A binder for this site on a CID domain-containing protein from Meloidogyne faced a mixed chemical problem. The target's helices presented hydrocarbon side chains among acidic ones, beside a loop rich in charged and polar groups. Covering hydrocarbon is generally favorable, but a polar group stripped of water needs a new partner.

Target sequence: MVSASEAAEEYRAVLSDLSRNDKTQINLLTILAEDYASYSSEIVGVIEETLYKCSVPLKIVMLYVIDSIVKNVQITGGYRELFAKKIVDMIVHVFKEVDIS

The starting binder, an antibody Fv: VH: EVQLQESGPSLVKPSQTLSLTCSVTGDLVARALLSWIRKFPGNKLEYMGYILTRGSTYYHPSLKSRISITRDTSKNQHYLQLSSVTTEDTATYYCANYFITYWGEGTLVTVSA VL: DIVLTQSPATLSVTPGDSVSLSCRASQSIDDYLHWYQQKSHESPRLLIKYATQLESGIPSRFSGSGSGTDFTLSINSVETEDFGMYFCQQRYDEPFTFGGGTKLEIK

Co-folded model of the target and the binder:
């Protein structure tokens, strides 16, 4: 069985390959989030960490990843609720970083 | 650096099951989301399928009835099984990451009586 | 399935020539087209991603152009190490498919 830390590490590795708004790559990340829905808190943590640390252009792409998960993983994992707690801060961060650049 | 190495028998008889192992090494072990591709005589490439997790696989529709792709994360190994082979399955078999940016060395499997 | 048609099947050139290889998709694939090189007894190597982006470590004499259905790989001043097979691949929709290849050979 895959552990929570293994699931998070796999997700982080796949996420690290994302460099642009690539629909097949975002779909892959969405499928993986659904497959690891038992560890949804850990997956959301990886996404949050990456969004704050990554380059400004990639921050916008990270919002597309979140949108894809919330829209397409509707029943399992509780992603909508988990992201709802964080999304305002994330959006504010992205807009501030875009304005500075 | 990611390294991918295919292994398994180089000769398989018709009607048997072709079984290959892909071993993944290097600093990107956790990213070994695997695709299998084969190259036929005459240089035709066919994407066979992938595995992401234990629950998510994709198989090319023409192979779906005969193919199984599995993984063992504790060994950093991925497995291809292709049942009921014929001489038309003779090819060089490669493993690669999901987006096919890193290829294994390939292994020739000949299906012959 | 999305069909990729490569032409010509074989291209015979002298080192120093500049060449273009064509890949045509059966439907629009935006810029989700990638180019690979495979030399004899080697594994394929990624040259160009997303139609135009040169992969790290690939010589600048290689370039890609096109979007939609018509794509071109160009080699400016072919070198002896460039001879081999060239494949295009689409990653727009599964199954991800390959073109039939172009063999670049010495005249």
């Amino acid at each position: 069985m895959v552990s929570a830390s293994e699931a998070a590490e796999e997700y982080r590795a796949v996420l690290s390959d994302l460099s642009r708004n690539d629909k097949t790559q975002i779909n892959l990340l969405t499928i993986l989030a659904e497959d690891y829905a038992s560890y949804s808190s850990e997956i959301v943590g990886v996404i949050e960490e990456t969004l704050y640390k990554c380059s400004v252009p990639l921050k916008i792409v990270m919002l597309y990843v979140i949108d894809s998960i919330v829209k397409n993983v509707q029943i399992t994992g509780g992603y909508r609720e988990l992201f709802a707690k964080k999304i305002v801060d994330m959006i504010v961060h992205v807009f501030k970083e875009v304005d500075i650049s | 650096e990611v390294q991918l190495q295919e292994s398994g028998p180089s000769l398989v008889k018709p009607s048997q099951t072709l079984s290959l192992t892909c071993s993944v090494t290097g600093d990107l072990v956790a990213r070994a989301l695997l695709s299998w591709i084969r190259k036929f005589p005459g240089n035709k490439l066919e994407y066979m399928g992938y595995i992401l997790t234990r629950g998510s696989t994709y198989y090319h529709p023409s192979l779906k009835s005969r193919i199984s792709i599995t993984r063992d994360t504790s060994k950093n190994q991925h497995y291809l099984q292709l049942s009921s082979v014929t001489t038309e399955d003779t090819a060089t078999y490669y493993c690669a990451n999901y987006f096919i940016t890193y290829w294994g060395e390939g292994t020739l499997v000949t299906v012959s009586a | 399935d999305i069909v990729l048609t490569q032409s010509p099947a074989t291209l015979s050139v002298t080192p120093g020539d500049s060449v273009s290889l064509s890949c045509r998709a059966s439907q629009s694939i935006d810029d989700y087209l990638h180019w690979y090189q495979q030399k004899s007894h080697e594994s394929p190597r990624l040259l160009i991603k997303y139609a135009t982006q040169l992969e790290s470590g690939i010589p600048s004499r290689f370039s890609g152009s096109g979007s939609g259905t018509d794509f071109t790989l160009s080699i400016n001043s072919v070198e002896t190490e460039d001879f081999g097979m060239y494949f295009c691949q689409q990653r727009y929709d599964e199954p991800f498919t390959f073109g039939g290849g172009t063999k670049l050979e010495i005249k």

All structures and effects on binding described here came from computation, not from the bench. Residues are numbered sequentially along each chain, without an antibody numbering scheme. Each design was compared with the baseline, the best design up to that point.

## Design 1: Heavy-chain position 54

Changing heavy-chain Arg54 to Met, in CDR-H2, probably impaired binding. The arginine had only grazed the target's Met1, whereas methionine packed against its Asp35 and Tyr36. Elsewhere, heavy-chain Arg71 lost its salt bridge to target Glu10, which may have outweighed the new packing. The starting binder remained the baseline.

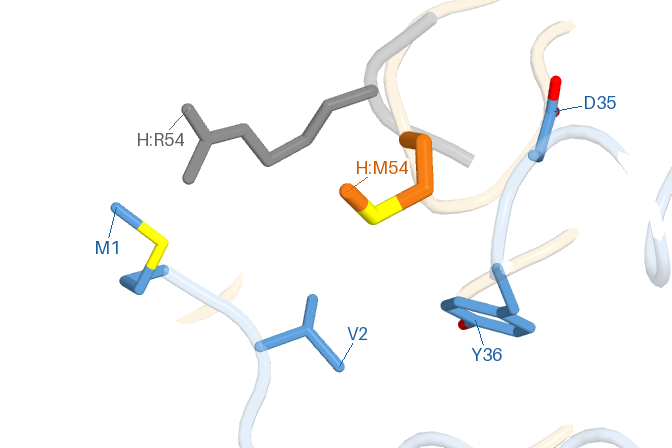
Heavy-chain Arg54 to Met, with the old side chain in gray, the new in orange, and target Met1, Val2, Asp35 and Tyr36 in blue. Each close-up shows one of several predicted models, with close polar atoms joined by dashes; only those that persist from model to model count as bonds in the text.

## Design 2: Two arginines

Binding, given heavy-chain Arg31 to Lys and light-chain Arg91 to Ser, was predicted to rise. Neither residue at 31 held a steady contact. In CDR-L3, Arg91 had hardly reached target Thr24, but Ser91 made a backbone hydrogen bond to it. Heavy-chain Tyr50 also gained packing on target Leu28, and heavy-chain Arg71 a hydrogen bond to target Tyr36. The smaller serine may have eased the approach, although neither change was tested alone. Both entered the baseline.

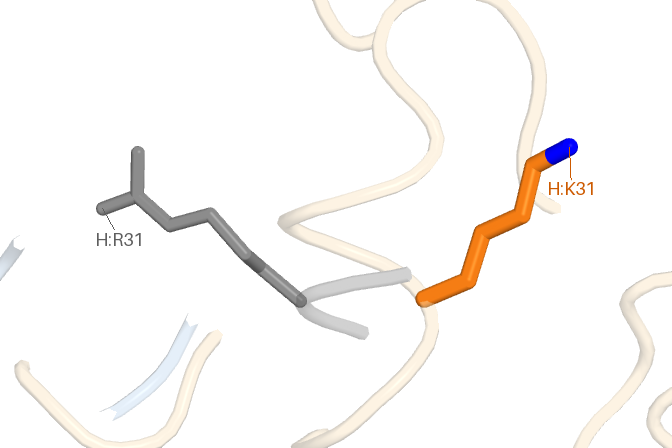
Heavy-chain Arg31 to Lys, with the old binder laid onto the new pose and no target residue close enough to draw.

## Design 3: Heavy-chain position 99

Heavy-chain Phe99 to Asn was tried, and binding rose in the model. The CDR-H3 phenylalanine had lain against target Asp17 and Gln25, polar residues to which its ring offered no conventional hydrogen bond. Asparagine formed one with Gln25, suggesting that an amide suited this spot better. It was carried forward.

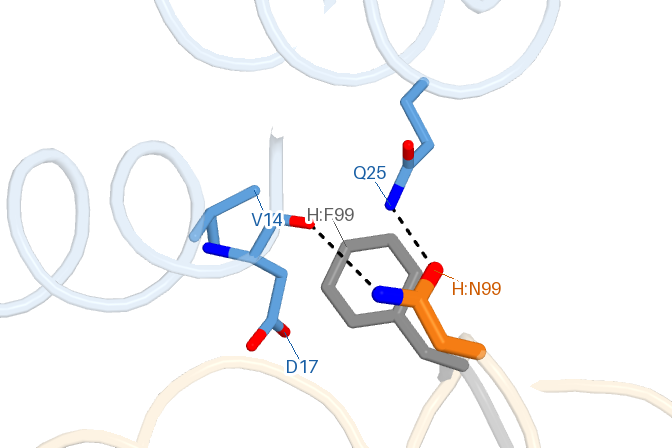
Heavy-chain Phe99 to Asn, with target Val14, Asp17 and Gln25.

## Design 4: A proline and two glutamates

Upon changing heavy-chain Val29 to Pro, light-chain Asp30 to Glu and light-chain Gln53 to Glu, the complex was predicted to form more readily. Val29, in CDR-H1, had merely brushed target Ala13, Ser16 and Asp17; proline settled on Ala13, hydrocarbon against hydrocarbon. Position 30 stayed out of steady contact, while Glu53 came just within reach of target Arg20. Heavy-chain Tyr98 gained packing on target Gln25. The credit could not be divided, and all three changes were kept.

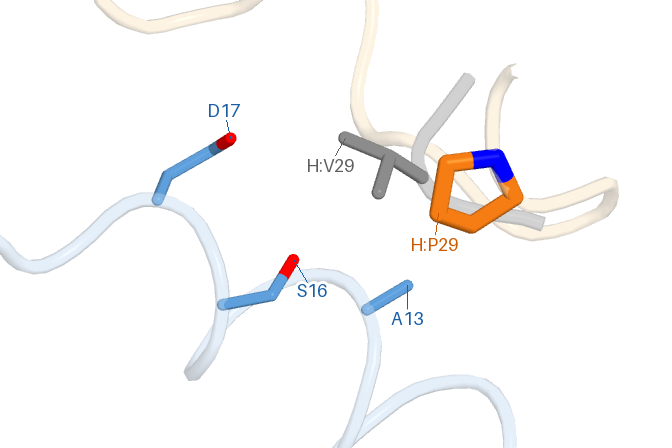
Heavy-chain Val29 to Pro, with target Ala13, Ser16 and Asp17.

## Design 5: CDR-H2 and CDR-L3

Together, heavy-chain Leu52 to Pro, light-chain Ser91 to Tyr and light-chain Tyr92 to Phe probably impaired binding severely. Leu52 had covered a hydrophobic patch formed by target Leu28, Ile31 and Leu32, which proline left. Heavy-chain Tyr50 and Tyr98 also lost packing, on target Leu28 and Gln25 respectively. The light-chain positions retained their contacts with target Thr24 and Lys23, making the uncovered patch the likeliest cause, though an unproven one. The baseline stood.

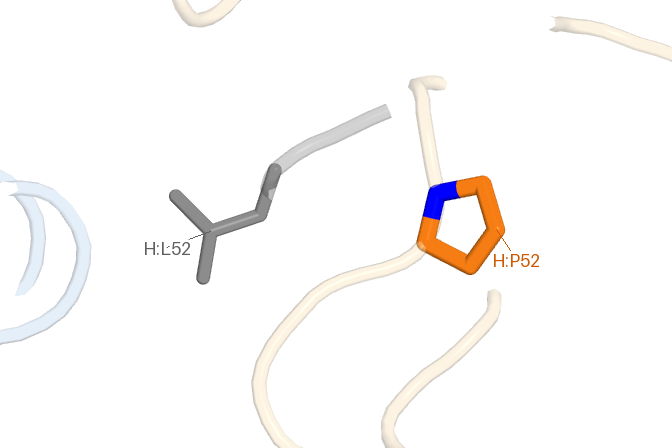
Heavy-chain Leu52 to Pro, with the old binder laid onto the new pose and no target residue near enough to show.

## Design 6: Light-chain position 32

With light-chain Tyr32 to Ile, predicted binding dropped. The CDR-L1 tyrosine had packed on target Asp22 and Lys23 and hydrogen-bonded to the Lys23 backbone. Isoleucine, shorter and without a hydroxyl, kept only the Asp22 packing, and the pose shifted. Heavy-chain Leu33 and Thr53 moved from target Leu28 and Asp35 to Glu10. Heavy-chain Arg54 gained packing on target Asp35, but heavy-chain Pro29 left target Ala13. The exchange appeared unfavorable in this setting, and the change was set aside.

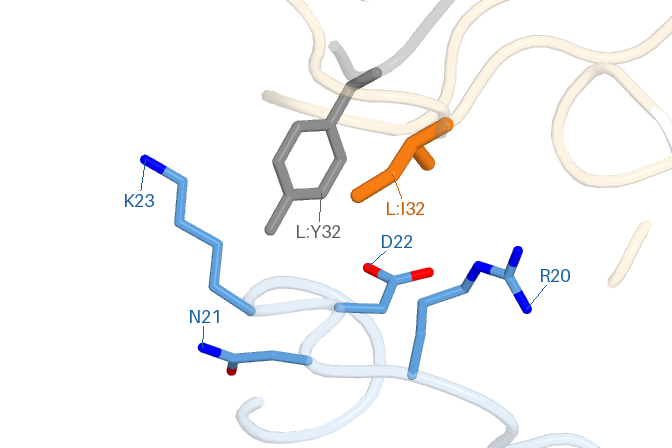
Light-chain Tyr32 to Ile, with target Arg20, Asn21, Asp22 and Lys23.

## Design 7: Positions 30, 54 and 32

Heavy-chain Ala30 to Thr, heavy-chain Arg54 to Met and light-chain Tyr32 to Ile were tried together; modelled binding rose. Ile32 again kept only target Asp22, and the pose again shifted, taking heavy-chain Leu33 and Thr53 to target Glu10. This time Thr30 packed on target Ala13, where alanine had made no steady contact. Met54 lay against target Val2, Asp35 and Tyr36, and heavy-chain Tyr98 reached target Val14.

Two changes that had each lowered predicted binding alone thus belonged to the new baseline. The added packing may have stabilized the shifted pose, but the part played by Thr30 was not isolated.

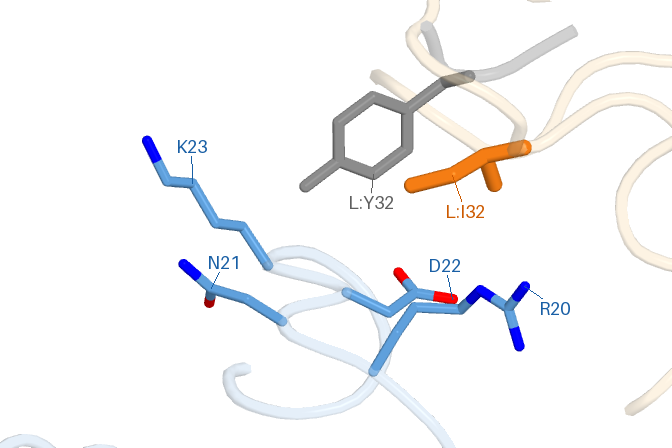
Light-chain Tyr32 to Ile in the combined design, with target Arg20, Asn21, Asp22 and Lys23.

## Design 8: Heavy-chain position 29

Upon heavy-chain Pro29 to Leu, the modelled complex formed about as readily. Both residues packed on target Ala13, and heavy-chain Leu33 gained packing on target Leu32. Nonpolar contact seemed to suffice here without proline's rigidity. The baseline kept proline.

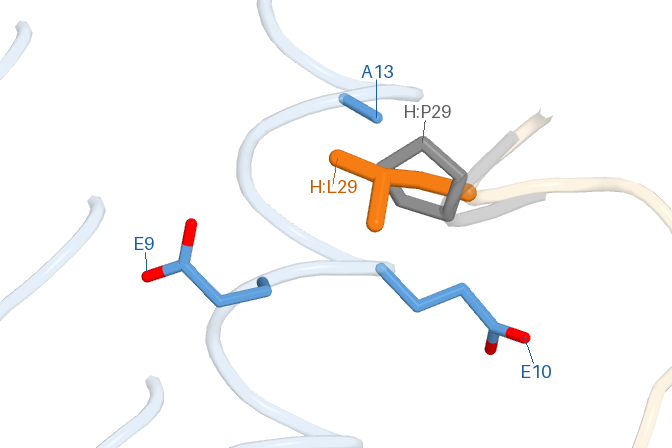
Heavy-chain Pro29 to Leu, with target Glu9, Glu10 and Ala13.

## Design 9: CDR-H3, CDR-L1 and CDR-L3

Combining heavy-chain Tyr98 to Phe, light-chain Ile32 to Arg and light-chain Ser91 to Pro probably weakened binding greatly. Phe98 preserved the packing on target Val14 and Leu28 but lost tyrosine's hydrogen bond to Asp17. Arg32 gained a salt bridge to target Asp22 and a hydrogen bond to the Asn21 backbone, yet brought its positive charge close to Arg20. Pro91 retained the backbone bond to target Thr24. The missing hydroxyl and the repulsion were both plausible costs, and nothing was kept.

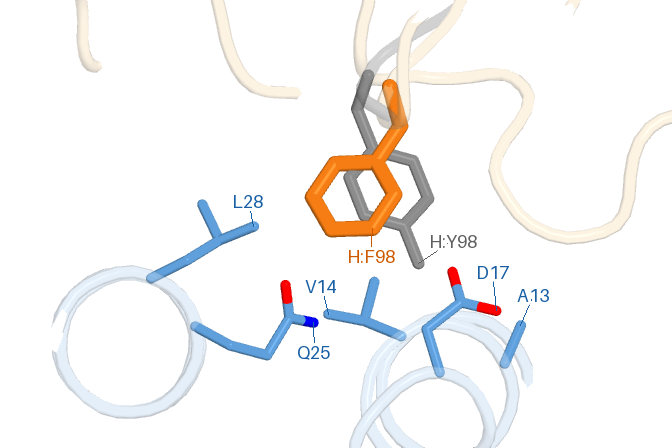
Heavy-chain Tyr98 to Phe, with target Ala13, Val14, Asp17, Gln25 and Leu28.

## Design 10: Heavy-chain positions 32 and 56

Given heavy-chain Ala32 to Pro and heavy-chain Ser56 to Thr, computed binding stayed about level. Position 32 only skimmed target Glu10 with either residue. Thr56 preserved serine's hydrogen bond to target Asp35 and, with its extra methyl, added packing on Ile31. That brought no evident net gain, and the baseline was unchanged.

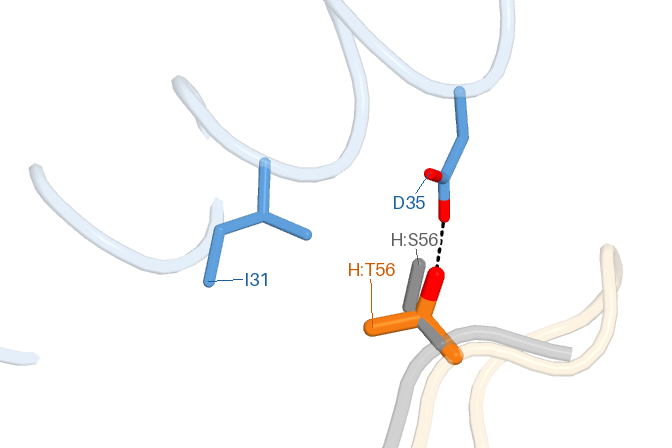
Heavy-chain Ser56 to Thr, with target Ile31 and Asp35.

## Design 11: Heavy-chain position 28

Heavy-chain Leu28 to Ser was tried, and predicted binding held roughly steady. Neither side chain engaged the target consistently, which probably explained the tolerance of so different a residue. Leucine stayed.

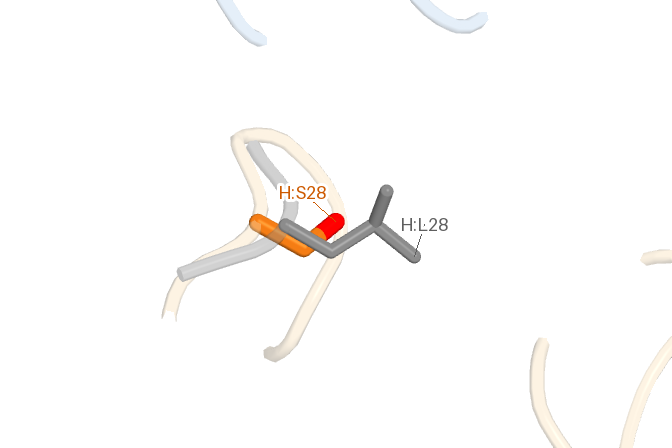
Heavy-chain Leu28 to Ser, with no target residue close enough to draw.

## Design 12: Two acids and a phenylalanine

Upon heavy-chain Thr30 to Glu, heavy-chain Tyr98 to Phe and light-chain Ser91 to Asp, the complex was predicted to form far less readily. Glu30 gave up the packing on target Ala13, as did neighboring Pro29, and heavy-chain Leu33 left target Glu10. Phe98 held target Leu28 but lost Val14 and Asp17. Asp91 kept the backbone bond to target Thr24 while placing a negative charge near Asp22. Lost contacts and repulsion may both have contributed. The baseline stood.

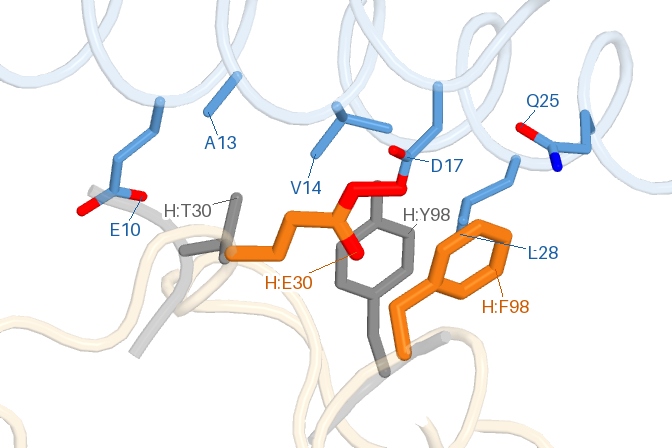
Heavy-chain Tyr98 to Phe and Thr30 to Glu, with target Glu10, Ala13, Val14, Asp17, Gln25 and Leu28.

## Design 13: Positions 52, 50 and 91

Heavy-chain Leu52 to Asn, light-chain Tyr50 to Met and light-chain Ser91 to Glu probably impaired binding sharply. The model found no reliable pose, so only the old contacts offered clues. Asparagine would be a poor cover for Leu52's hydrophobic patch. In CDR-L2, methionine could not replace Tyr50's hydrogen bond to target Asp22, and Glu91 might have repelled that same aspartate. None was adopted.

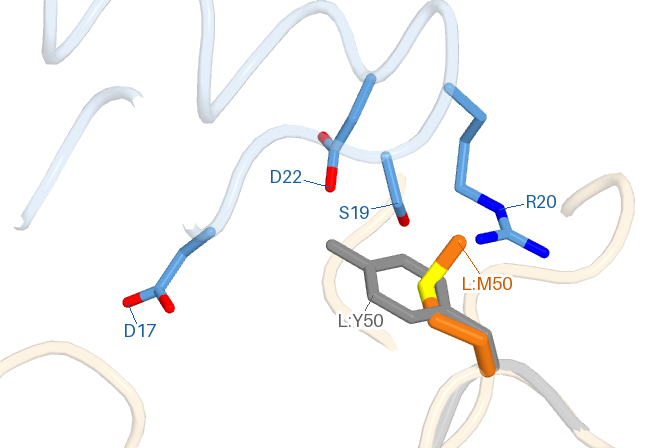
Light-chain Tyr50 to Met, laid onto the earlier design's pose, with target Asp17, Ser19, Arg20 and Asp22.

## Design 14: Heavy-chain position 98

With heavy-chain Tyr98 to Glu as the only change, predicted binding dropped steeply, and no dependable pose emerged. Tyrosine had set its ring against target Val14 and Leu28 and hydrogen-bonded to Asp17. Glutamate would presumably have put charge against hydrocarbon and acid beside acid. Tyrosine was retained.

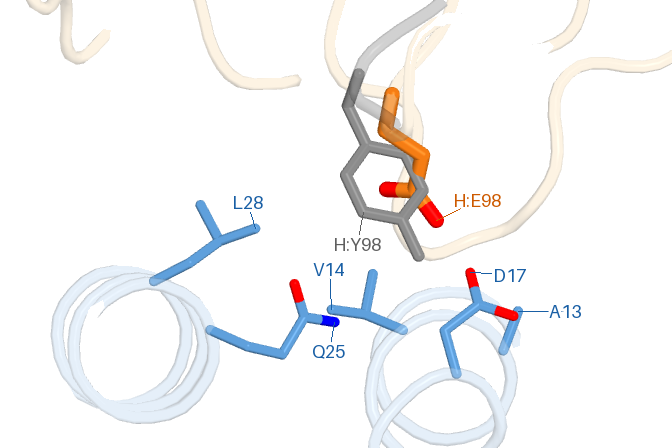
Heavy-chain Tyr98 to Glu, laid onto the earlier design's pose, with target Ala13, Val14, Asp17, Gln25 and Leu28.

## Design 15: Positions 29, 32 and 91

Heavy-chain Pro29 to Leu, light-chain Ile32 to Tyr and light-chain Ser91 to Gly were tried; binding fell heavily in the model. Leu29 held target Ala13, Gly91 kept the backbone bond to target Thr24, and Tyr32 hydrogen-bonded to the backbone of target Asn21 and Lys23. Heavy-chain Leu33 and Thr53 gained target Val14 and Tyr36, but heavy-chain Thr30, Leu33 and Leu52 lost Ala13, Glu10 and Leu28 respectively.

Since Leu29 alone had been neutral, suspicion fell on the light-chain changes. Tyrosine may have suited only the earlier pose, or glycine may have loosened its loop. The baseline stood.

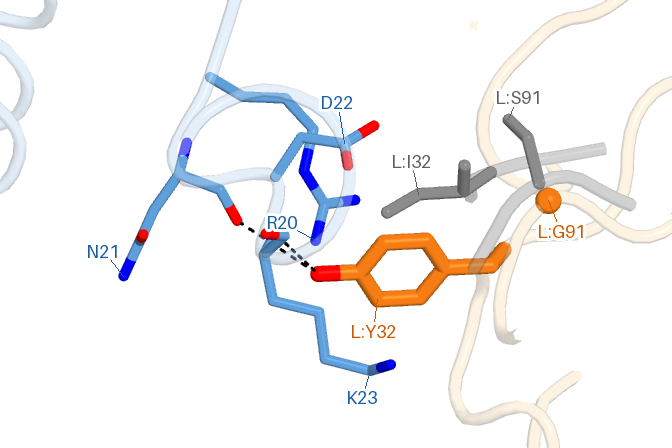
Light-chain Ile32 to Tyr and Ser91 to Gly, with target Arg20, Asn21, Asp22 and Lys23.

## Design 16: Light-chain position 53

Upon light-chain Glu53 to Ala, the computed complex formed about as readily. In the baseline, Glu53 made a salt bridge to target Arg20, whereas alanine had no steady contact. The bridge apparently added little, perhaps because light-chain Asp31 already paired with that arginine. Glutamate stayed.

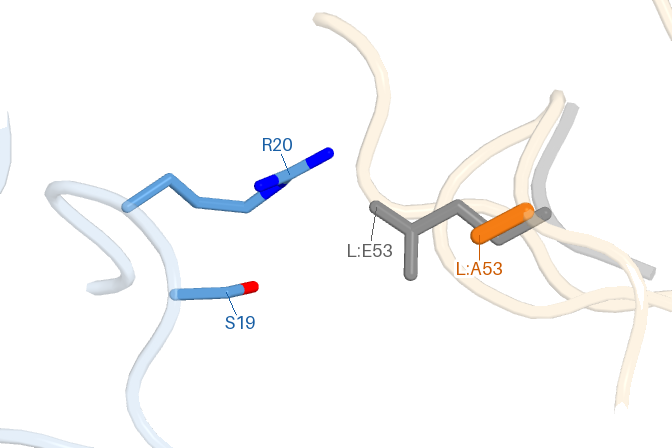
Light-chain Glu53 to Ala, with target Ser19 and Arg20.

## What the target wanted

Design 7 was the best overall, with a confidently modelled interface and predicted binding far better than at the start.

Its sequence: VH: EVQLQESGPSLVKPSQTLSLTCSVTGDLPTKALLSWIRKFPGNKLEYMGYILTMGSTYYHPSLKSRISITRDTSKNQHYLQLSSVTTEDTATYYCANYNITYWGEGTLVTVSA VL: DIVLTQSPATLSVTPGDSVSLSCRASQSIEDILHWYQQKSHESPRLLIKYATELESGIPSRFSGSGSGTDFTLSINSVETEDFGMYFCQQSYDEPFTFGGGTKLEIK

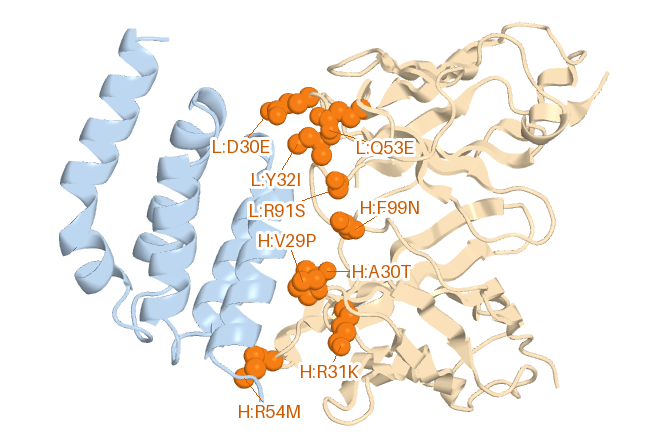
The whole final complex, with the target in pale blue, the binder in pale orange and side chains that differ from the start as orange spheres.

On the target's helices, the predictions favored nonpolar cover with well-placed hydrogen bonds. Heavy-chain Tyr98 supplied both, packing on target Val14 and Leu28 and bonding to Asp17. Beside it, heavy-chain position 99 preferred an amide to a ring, and Asn99 also bonded to target Asp17 in the final model. Heavy-chain Leu52 covered target Leu28, Ile31 and Leu32, while heavy-chain Pro29 (or Leu) and Thr30 covered target Ala13. Hydroxyls at heavy-chain 53 and 56 met target Glu10 and Asp35.

Around the target's charged loop, the favored design paired light-chain Asp31 with Arg20 and light-chain Tyr50 with Asp22. Light-chain Ser91 bonded to target Thr24 through the backbone. Every replacement of this serine fared far worse in prediction, though always in company with other changes. Heavy-chain Met54 and light-chain Ile32 were favored only in combination, alongside heavy-chain Thr30.

The predictions argued most directly against an acid at heavy-chain 98. Less certainly, they discouraged removing its hydroxyl, putting proline or a polar residue at heavy-chain 52, and placing like charges near target Arg20 or Asp22.